Engineer: The target is a transcriptional regulator of the AraC family from Aquitalea, possibly just one domain of it.
Target sequence: MIFLRTPLLELAGIQATAAGFPKHTHDEYVISANLGGLEEVWLDGRRFEVRPDMLTVYAPGAVQASRSLSGEDWQCLSLYVAPAAFPSYFDCPPPDLPSLLQRPDLAAALRQLAVQDASLREEAIIALLARLPRQGAAAANSASHRGSVLLQRVQQQLLDDLSQPLTLDALAQQAGITPAHLVRSFHQACGLPPLAWQMQQRMAEARRRLRAGEAIIAVALATGFADQAHFSKAFSRFCGMTPGRYRQINF
Starting nanobody: QVQLQESGGGLVQAGGSLRLSCAASGTITSDDTMGWYRQAPGKERELVAGIGSGRFTLYADSVKGRFTISRDNAKNTVYLQMNSLKPEDTAVYYCAVSKEGGNFGVGDVDYWGQGTQVTVSS

Predicted starting complex, target first:
């Protein structure tokens, strides 16, 4: 099952039989979290056990195999990351990453991507990749006056026209920083990544216009949706009911 | 058009079991996602369990190991076996379908059932 596919990223749900996977390789990093069970992984001559509270990382070209230790079929979520994603998102070369992480928080974050809004998955993945341990990654970019001014500019861009779709790449390019820097800095200051934060503002505006009795199609266009069908799906996701029902409720 | 009819809800004591069924009418493919969602009073509707393409399944952490989703493609029916029920499982349970290789998120649902009440007494 495919949850996201871009030139740099693929997120997939994998159904595995108890026999597992024979020796194979990938051209991407493969970052996985199991949804249950107990897996034995063979990686470049080493064997280790993988539980659902762990994250596995397979480097590009690494020879890997696996099987179930419980004798039962299992499932995982696998994030495939092109090596080019690291210079694109982080302005760094493809890193050396640990192969096994005892990180329940990261494993849970990877699993959460399966229910994440599709339009917000890329920034959530960038946030996840930024939390992976790597050598020399301690960029001390907090408390910069320039950073504060840039962040206010990004907030204002997101607010200036809620009807215009903005991409993470476009925002980062205009701010003169990497997408990873933008996502982290904005999250620290605002409590959400940039596009997730804008979506809250779009939904707040949508609720205001619906309470004022505006036509659902007009609200959809004013809040940056191509049509009423796409708007109604998003509104139901973020607000817990349809736009039509929301407009009928007397607040 | 897809119409969904839930059945199997009711009152049960804590530690008990229930099996929910949802029959879908209309066109459903193996690439469509079927699932169960629940809404307790004053809470957001949340995923309980979903089954997608390739029979990939996803469970909420709160129900993992206790609930099992299954699908009968010949009958266009999705089931939820609920074991070891807790008072916290009390909610209206909704059957759902997401078309076009859908996500498990609430907002990716294209069709909802009417809902069936599940009440777990202590």
């Amino acid at each position: 099952m495919i949850f996201l596919r871009t030139p740099l990223l693929e997120l997939a749900g994998i159904q595995a039989t108890a026999a597992g996977f024979p020796k194979h390789t990938h051209d991407e990093y493969v970052i996985s979290a199991n949804l249950g069970g107990l897996e034995e992984v063979w990686l470049d001559g080493r064997r280790f056990e993988v539980r659902p509270d762990m994250l596995t990382v397979y480097a590009p070209g690494a020879v890997q195999a696996s099987r179930s230790l419980s004798g039962e079929d299992w499932q995982c979520l696998s994030l495939y990351v092109a090596p080019a994603a690291f210079p694109s998102y982080f302005d760094c070369p493809p890193p050396d990453l640990p192969s096994l992480l005892q990180r329940p928080d990261l494993a849970a974050a990877l699993r959460q991507l399966a229910v994440q809004d599709a339009s917000l998955r890329e920034e959530a993945i960038i946030a996840l990749l930024a939390r992976l341990p790597r050598q020399g990654a301690a960029a001390a970019n907090s408390a910069s006056h320039r950073g504060s001014v840039l962040l206010q500019r990004v907030q204002q861009q997101l607010l200036d026209d809620l009807s215009q779709p903005l991409t993470l790449d476009a925002l980062a390019q205009q701010a003169g920083i990497t997408p990873a820097h933008l996502v982290r800095s904005f999250h620290q200051a605002c409590g959400l990544p940039p596009l997730a934060w804008q979506m809250q503002q779009r939904m707040a505006e949508a609720r205001r216009r619906l309470r004022a009795g505006e036509a659902i199609i007009a609200v959809a266009l004013a809040t940056g949706f191509a049509d009423q069908a796409h708007f109604s799906k998003a509104f139901s996701r973020f607000c817990g009911m349809t736009p039509g029902r929301y407009r009928q409720i007397n607040f | 058009q897809v119409q969904l009819q839930e059945s199997g809800g009711g009152l049960v004591q804590a530690g008990g079991s229930l099996r929910l069924s949802c029959a879908a009418s209309g066109t459903i493919t193996s690439d469509d996602t079927m699932g169960w969602y629940r809404q307790a009073p004053g809470k957001e509707r949340e995923l309980v369990a979903g089954i997608g393409s390739g029979r990939f399944t996803l469970y909420a952490d709160s129900v993992k190991g206790r609930f099992t989703i299954s699908r009968d493609n010949a009958k266009n029916t999705v089931y939820l076996q609920m074991n070891s029920l807790k008072p916290e499982d009390t909610a209206v349970y909704y059957c759902a379908v997401s078309k076009e290789g859908g996500n498990f998120g609430v907002g990716d649902v294209d069709y909802w059932g009417q809902g069936t009440q599940v009440t777990v007494s202590s």
Every structure and every outcome discussed here comes from computation, not from a measurement at the bench. Step 1 is Ser53Leu, in the second binding loop, CDR2, counting residues straight along the chain. What does a greasy side chain do in place of a small polar one?

Analyst: It performs on a par with the starting design in silico, so the start remains the best design so far. Ser53 only grazes the target's Met1, and Leu53 does no more. Elsewhere in the model, the binder's Val106 gains packing on the target's Arg237, while Asn103 loses its hydrogen bond to the backbone of Gln116 and Asp108 its salt bridge with Arg237. The extra grease probably counts for little because it finds almost nothing to cover.

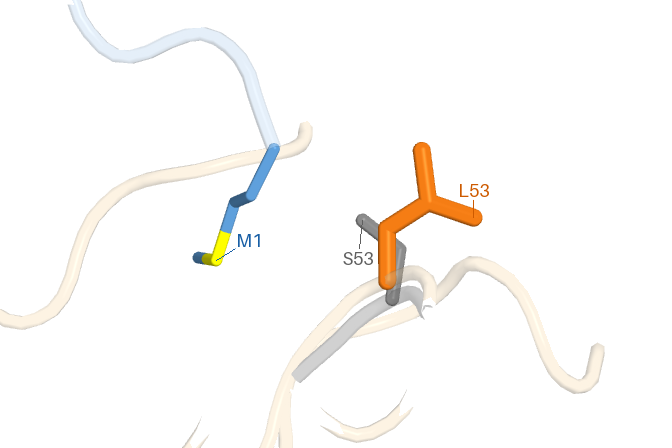
Close-up of Ser53Leu, with the old side chain in gray, the new one in orange and the target's Met1 in blue. The close-ups each come from a single predicted structure, whose polar contacts are dashed; the discussion ignores those that don't recur across predictions.

Engineer: Step 2 is Arg55Lys, also in CDR2. The positive charge stays and the shape changes. Does that matter?

Analyst: No difference shows in silico, and the edit is not carried forward. Both Arg55 and Lys55 sit at the margin of the target's Gln15 and Gln75, with only slight contact. A like-for-like charge at the rim would be expected to change little.

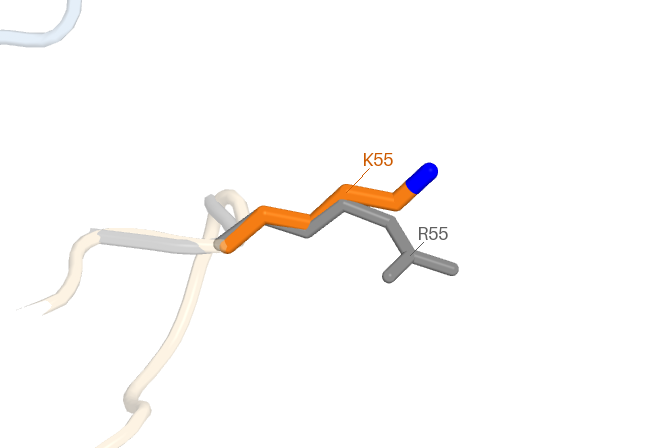
Close-up of Arg55Lys; no target residue is close enough to be drawn.

Engineer: Step 3 is Leu58Arg, at the end of CDR2. How does a long, charged side chain fare there?

Analyst: It underperforms the best design so far in silico by a wide margin, and is dropped. Leu58 lies lightly against the target's Leu35, Ala114 and Val115, all nonpolar. With Arg58 the model no longer settles on a trustworthy placement, so no new contacts can be read. A likely reason is that a charge is poorly suited to such greasy neighbours.

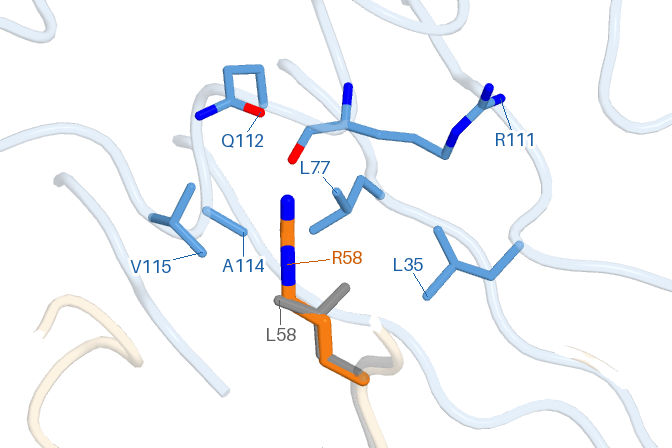
Close-up of Leu58Arg, laid onto the earlier design's pose, with the target's Leu35, Leu77, Arg111, Gln112, Ala114 and Val115.

Engineer: Step 4 is Phe56Leu, in CDR2. Both side chains are hydrophobic, but the ring goes. Is leucine enough?

Analyst: It is not, by these predictions: the edit underperforms heavily in silico and the best design so far stands. Phe56 is packed among the target's Met1, Phe3, Gly13, Ile14, Leu35, Gln75 and Leu77. The model with Leu56 gives no dependable pose. Leucine is smaller and lacks the aromatic face, so it probably fills this mostly greasy site less well.

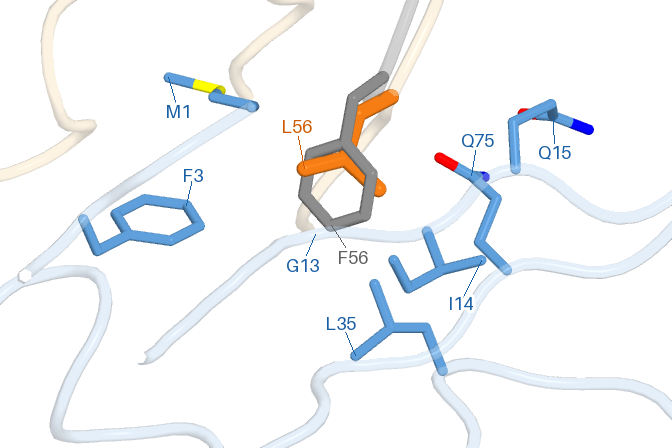
Close-up of Phe56Leu with the target's Met1, Phe3, Gly13, Ile14, Gln15, Leu35 and Gln75.

Engineer: Step 5 is Gly54Ile, again in CDR2, putting a bulky side chain where there was none. Does it help?

Analyst: Neither better nor worse in silico; the best design so far is unchanged. Gly54 just reaches the target's Gln15, whereas Ile54 packs against it. Leu58 also gains packing on Leu35, and Val106 on Arg237, but the Asn103 bond to the Gln116 backbone and the Asp108 salt bridge with Arg237 disappear. Those gains and losses may offset one another.

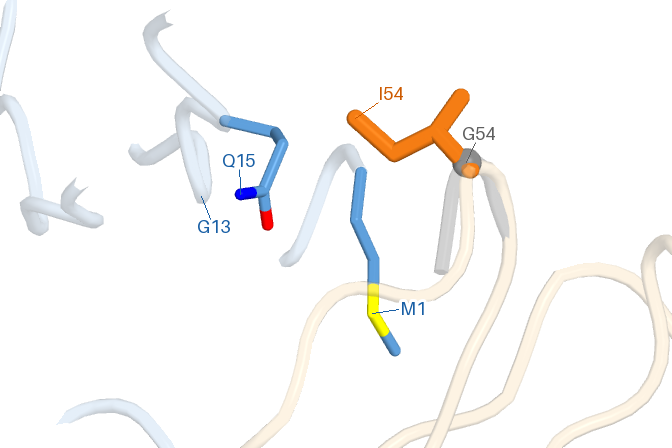
Close-up of Gly54Ile with the target's Met1, Gly13 and Gln15.

Engineer: Step 6 moves to the first loop, CDR1, with Thr33Ser. What does trimming one methyl group do?

Analyst: The edit matches the best design so far in silico and is not kept. Thr33 and Ser33 alike make only marginal contact with the target's Met1. Asn103 now packs on Phe3 but gives up its bond to the Gln116 backbone, and Asp108 loses its salt bridge with Arg237. So small a change at the edge is not expected to shift binding much.

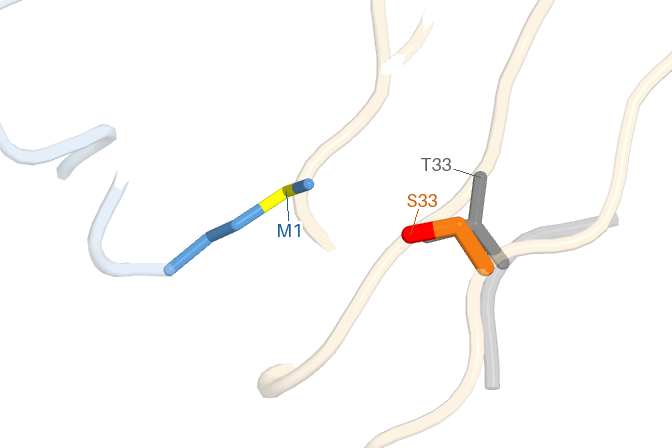
Close-up of Thr33Ser with the target's Met1.

Engineer: Step 7 is Asn103Gly, in the long third loop, CDR3. It removes the side chain entirely. What follows?

Analyst: It outperforms the best design so far in silico and takes its place. That is surprising on the contacts alone: Asn103 had hydrogen bonds to the backbone of Gln116 and to Arg121, and Gly103 merely touches Met1, Phe3, Ala114 and Arg121. The Asp108 salt bridge with Arg237 goes too. In return, Leu58 packs on Leu35, and the backbone of Phe104 bonds to the backbone of Ala114. Perhaps the smaller residue lets the neighbouring parts of the binder sit better.

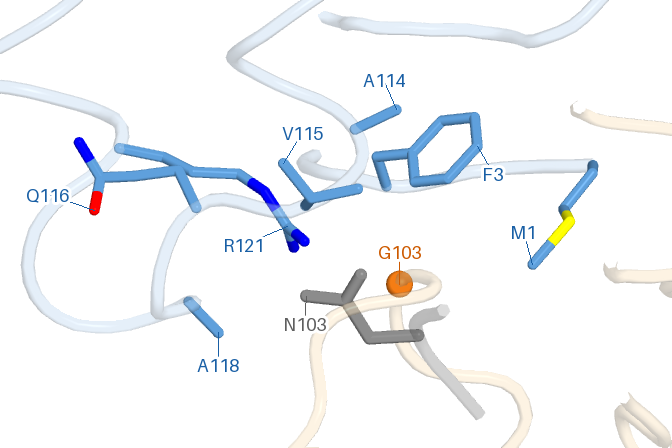
Close-up of Asn103Gly with the target's Met1, Phe3, Ala114, Val115, Gln116, Ala118 and Arg121.

Engineer: Step 8, built on Gly103, is Gly107Gln in CDR3. Does a long polar side chain find partners?

Analyst: It finds many, yet it only draws level in silico, so the Gly103 design stays in front. Gly107 barely meets the target's Lys233 and Arg237. Gln107 bonds to the backbones of Val115 and Gln116 and to Arg237, and packs on Asp117 and Arg237, while its own backbone bonds to Lys233. The contacts don't explain why this brings no gain, though the binder's Lys64 now lies near the target's Arg111, a pairing of like charges that may cost something.

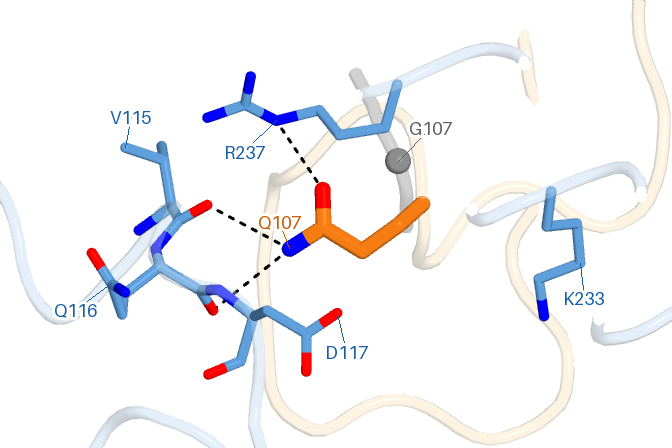
Close-up of Gly107Gln with the target's Val115, Gln116, Asp117, Lys233 and Arg237.

Engineer: Step 9 returns to position 56 with Phe56His. This keeps an aromatic ring but makes it polar. Is the ring sufficient?

Analyst: Apparently not: it underperforms in silico by a large margin and is set aside. Phe56 still has the same seven target neighbours as before, and with His56 the predicted pose again can't be relied on. Taken with Phe56Leu, this suggests the site needs a side chain that is both aromatic and greasy.

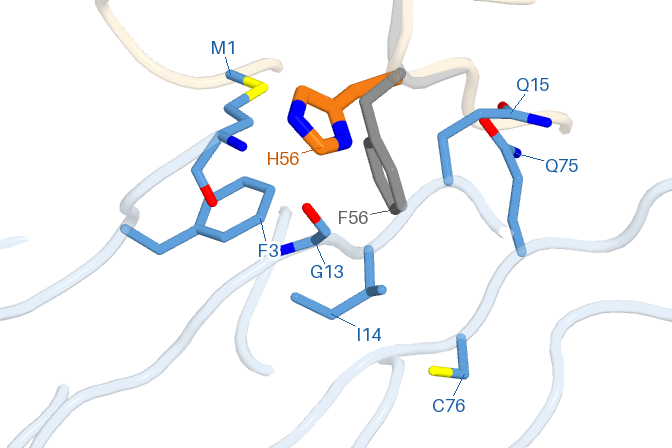
Close-up of Phe56His, laid onto the earlier design's pose, with the target's Met1, Phe3, Gly13, Ile14, Gln15, Gln75 and Cys76.

Engineer: Step 10 is Thr57Val, next door in CDR2. It swaps a hydroxyl for a methyl. What is lost?

Analyst: Nothing that registers in silico; the two designs are level and Thr57 stays. Thr57 bonds to the target's Gln75 through both its backbone and its side chain. Val57 keeps only the backbone bond, while Val106 gains packing on Arg237. The backbone bond may be the part that matters.

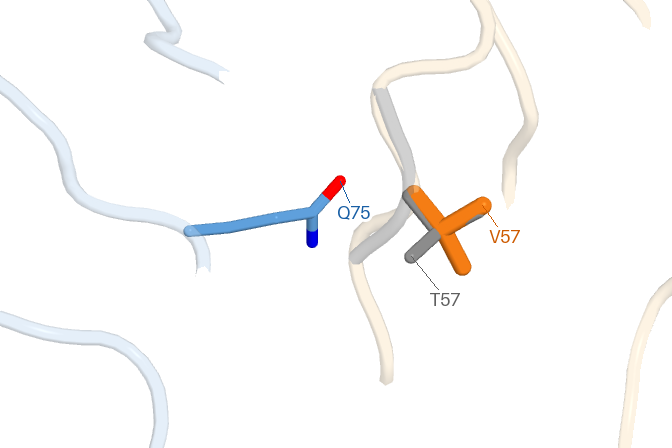
Close-up of Thr57Val with the target's Gln75.

Engineer: Step 11 is Thr57Gln. This side chain can hydrogen bond, and it is longer. Does it do more?

Analyst: It too is a match for the best design so far in silico, without displacing it. Gln57 retains the backbone bond to Gln75 but not the side-chain one. That agrees with the valine result: this position seems tolerant as long as the backbone bond survives.

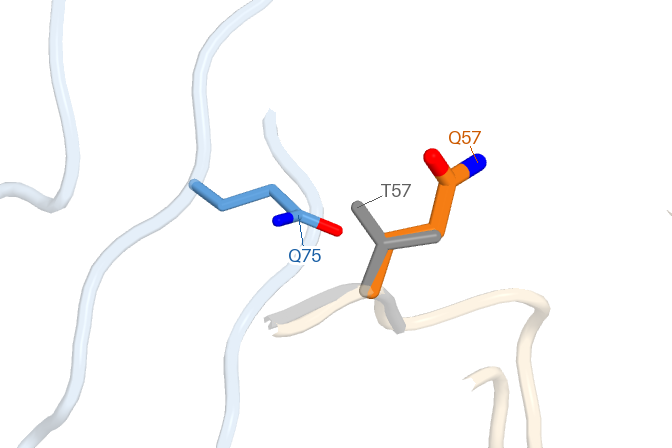
Close-up of Thr57Gln with the target's Gln75.

Engineer: Step 12 is Phe104Trp in CDR3, a larger aromatic for a smaller one. How does it do?

Analyst: It outperforms in silico and becomes the best design so far. Trp104 keeps what Phe104 had: packing on Met1 and Phe3, and a backbone-to-backbone bond with Ala114. Around it, Leu47 now packs on Val115, and Val106 packs on Arg237 while its backbone bonds to Asp117. The broader aromatic surface probably covers the greasy patch more fully.

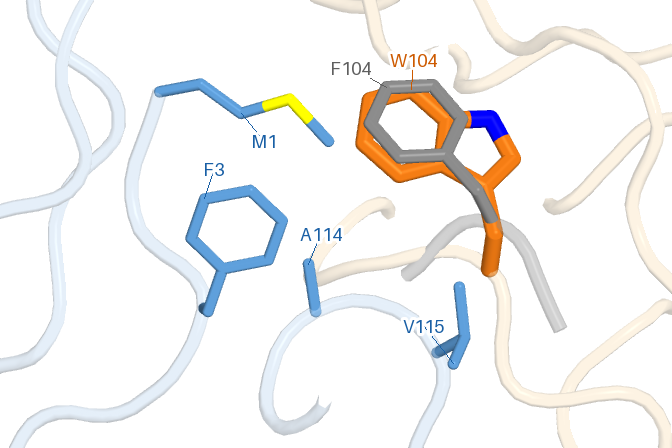
Close-up of Phe104Trp with the target's Met1, Phe3, Ala114 and Val115.

Engineer: Step 13, on top of Gly103 and Trp104, is Val106Gln in CDR3. What does a polar side chain do there?

Analyst: It outperforms the Trp104 design in silico and is carried forward. The listed contacts are the same before and after: a backbone bond to Asp117 and packing on Arg237. The likely benefit is one of character, since a polar side chain suits charged neighbours better than a greasy one.

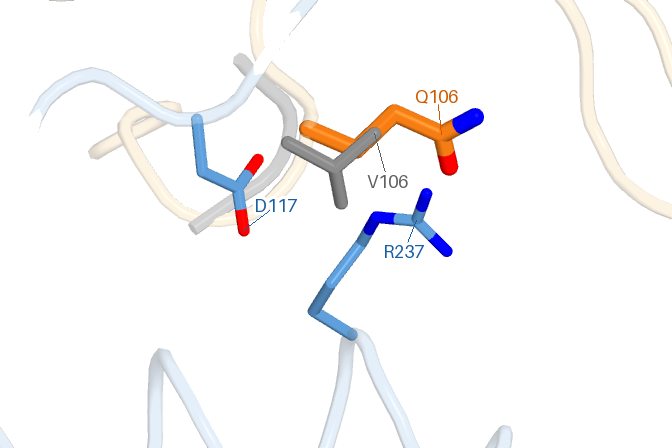
Close-up of Val106Gln with the target's Asp117 and Arg237.

Engineer: Step 14 is Gly105Asn, between those two residues. Is there room for a side chain?

Analyst: The edit underperforms in silico, and badly, so Gly105 is retained. Gly105 lies close to the target's Ala114, Val115, Gln116, Asp117 and Arg121, without firm contacts. With Asn105 the model yields no convincing pose. Added bulk in this tight spot is the probable trouble.

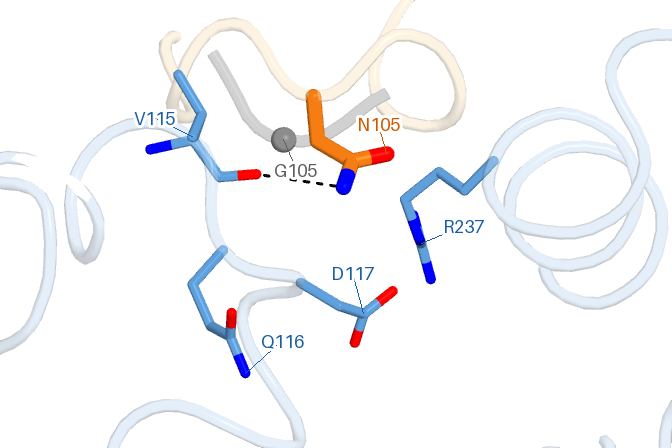
Close-up of Gly105Asn with the target's Val115, Gln116, Asp117 and Arg237.

Engineer: Which design ends up best overall?

Analyst: The one carrying Asn103Gly, Phe104Trp and Val106Gln, which outperforms the start in silico by a wide margin.
Final nanobody: QVQLQESGGGLVQAGGSLRLSCAASGTITSDDTMGWYRQAPGKERELVAGIGSGRFTLYADSVKGRFTISRDNAKNTVYLQMNSLKPEDTAVYYCAVSKEGGGWGQGDVDYWGQGTQVTVSS

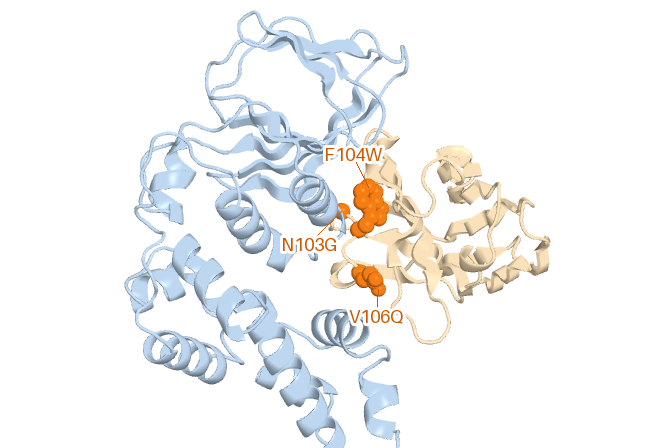
The whole final complex, with the target in pale blue, the binder in pale orange and the side chains that differ from the start as orange spheres.

Engineer: So what does this target want from a binder?

Analyst: The predictions favor a greasy core with polar edges. Position 56 needs phenylalanine, as neither leucine nor histidine replaces it. Position 104 favors a large aromatic against Met1 and Phe3, with tryptophan ahead of phenylalanine. Position 58 should stay nonpolar beside Leu35; arginine is the one to avoid.

In CDR3, glycine is favored at 103 and 105, although only asparagine was tried against it at each. Glutamine suits 106, near Asp117 and Arg237. Asp110 forms a modelled salt bridge with Lys233, so an acid looks sensible there, though no edit tests it.

Positions 33, 53, 54, 55 and 57 tolerate the changes tried, so they offer little leverage. And extra contacts are no guarantee: Gly107Gln adds several with no predicted gain, while Asn103Gly gives up hydrogen bonds and still comes out ahead.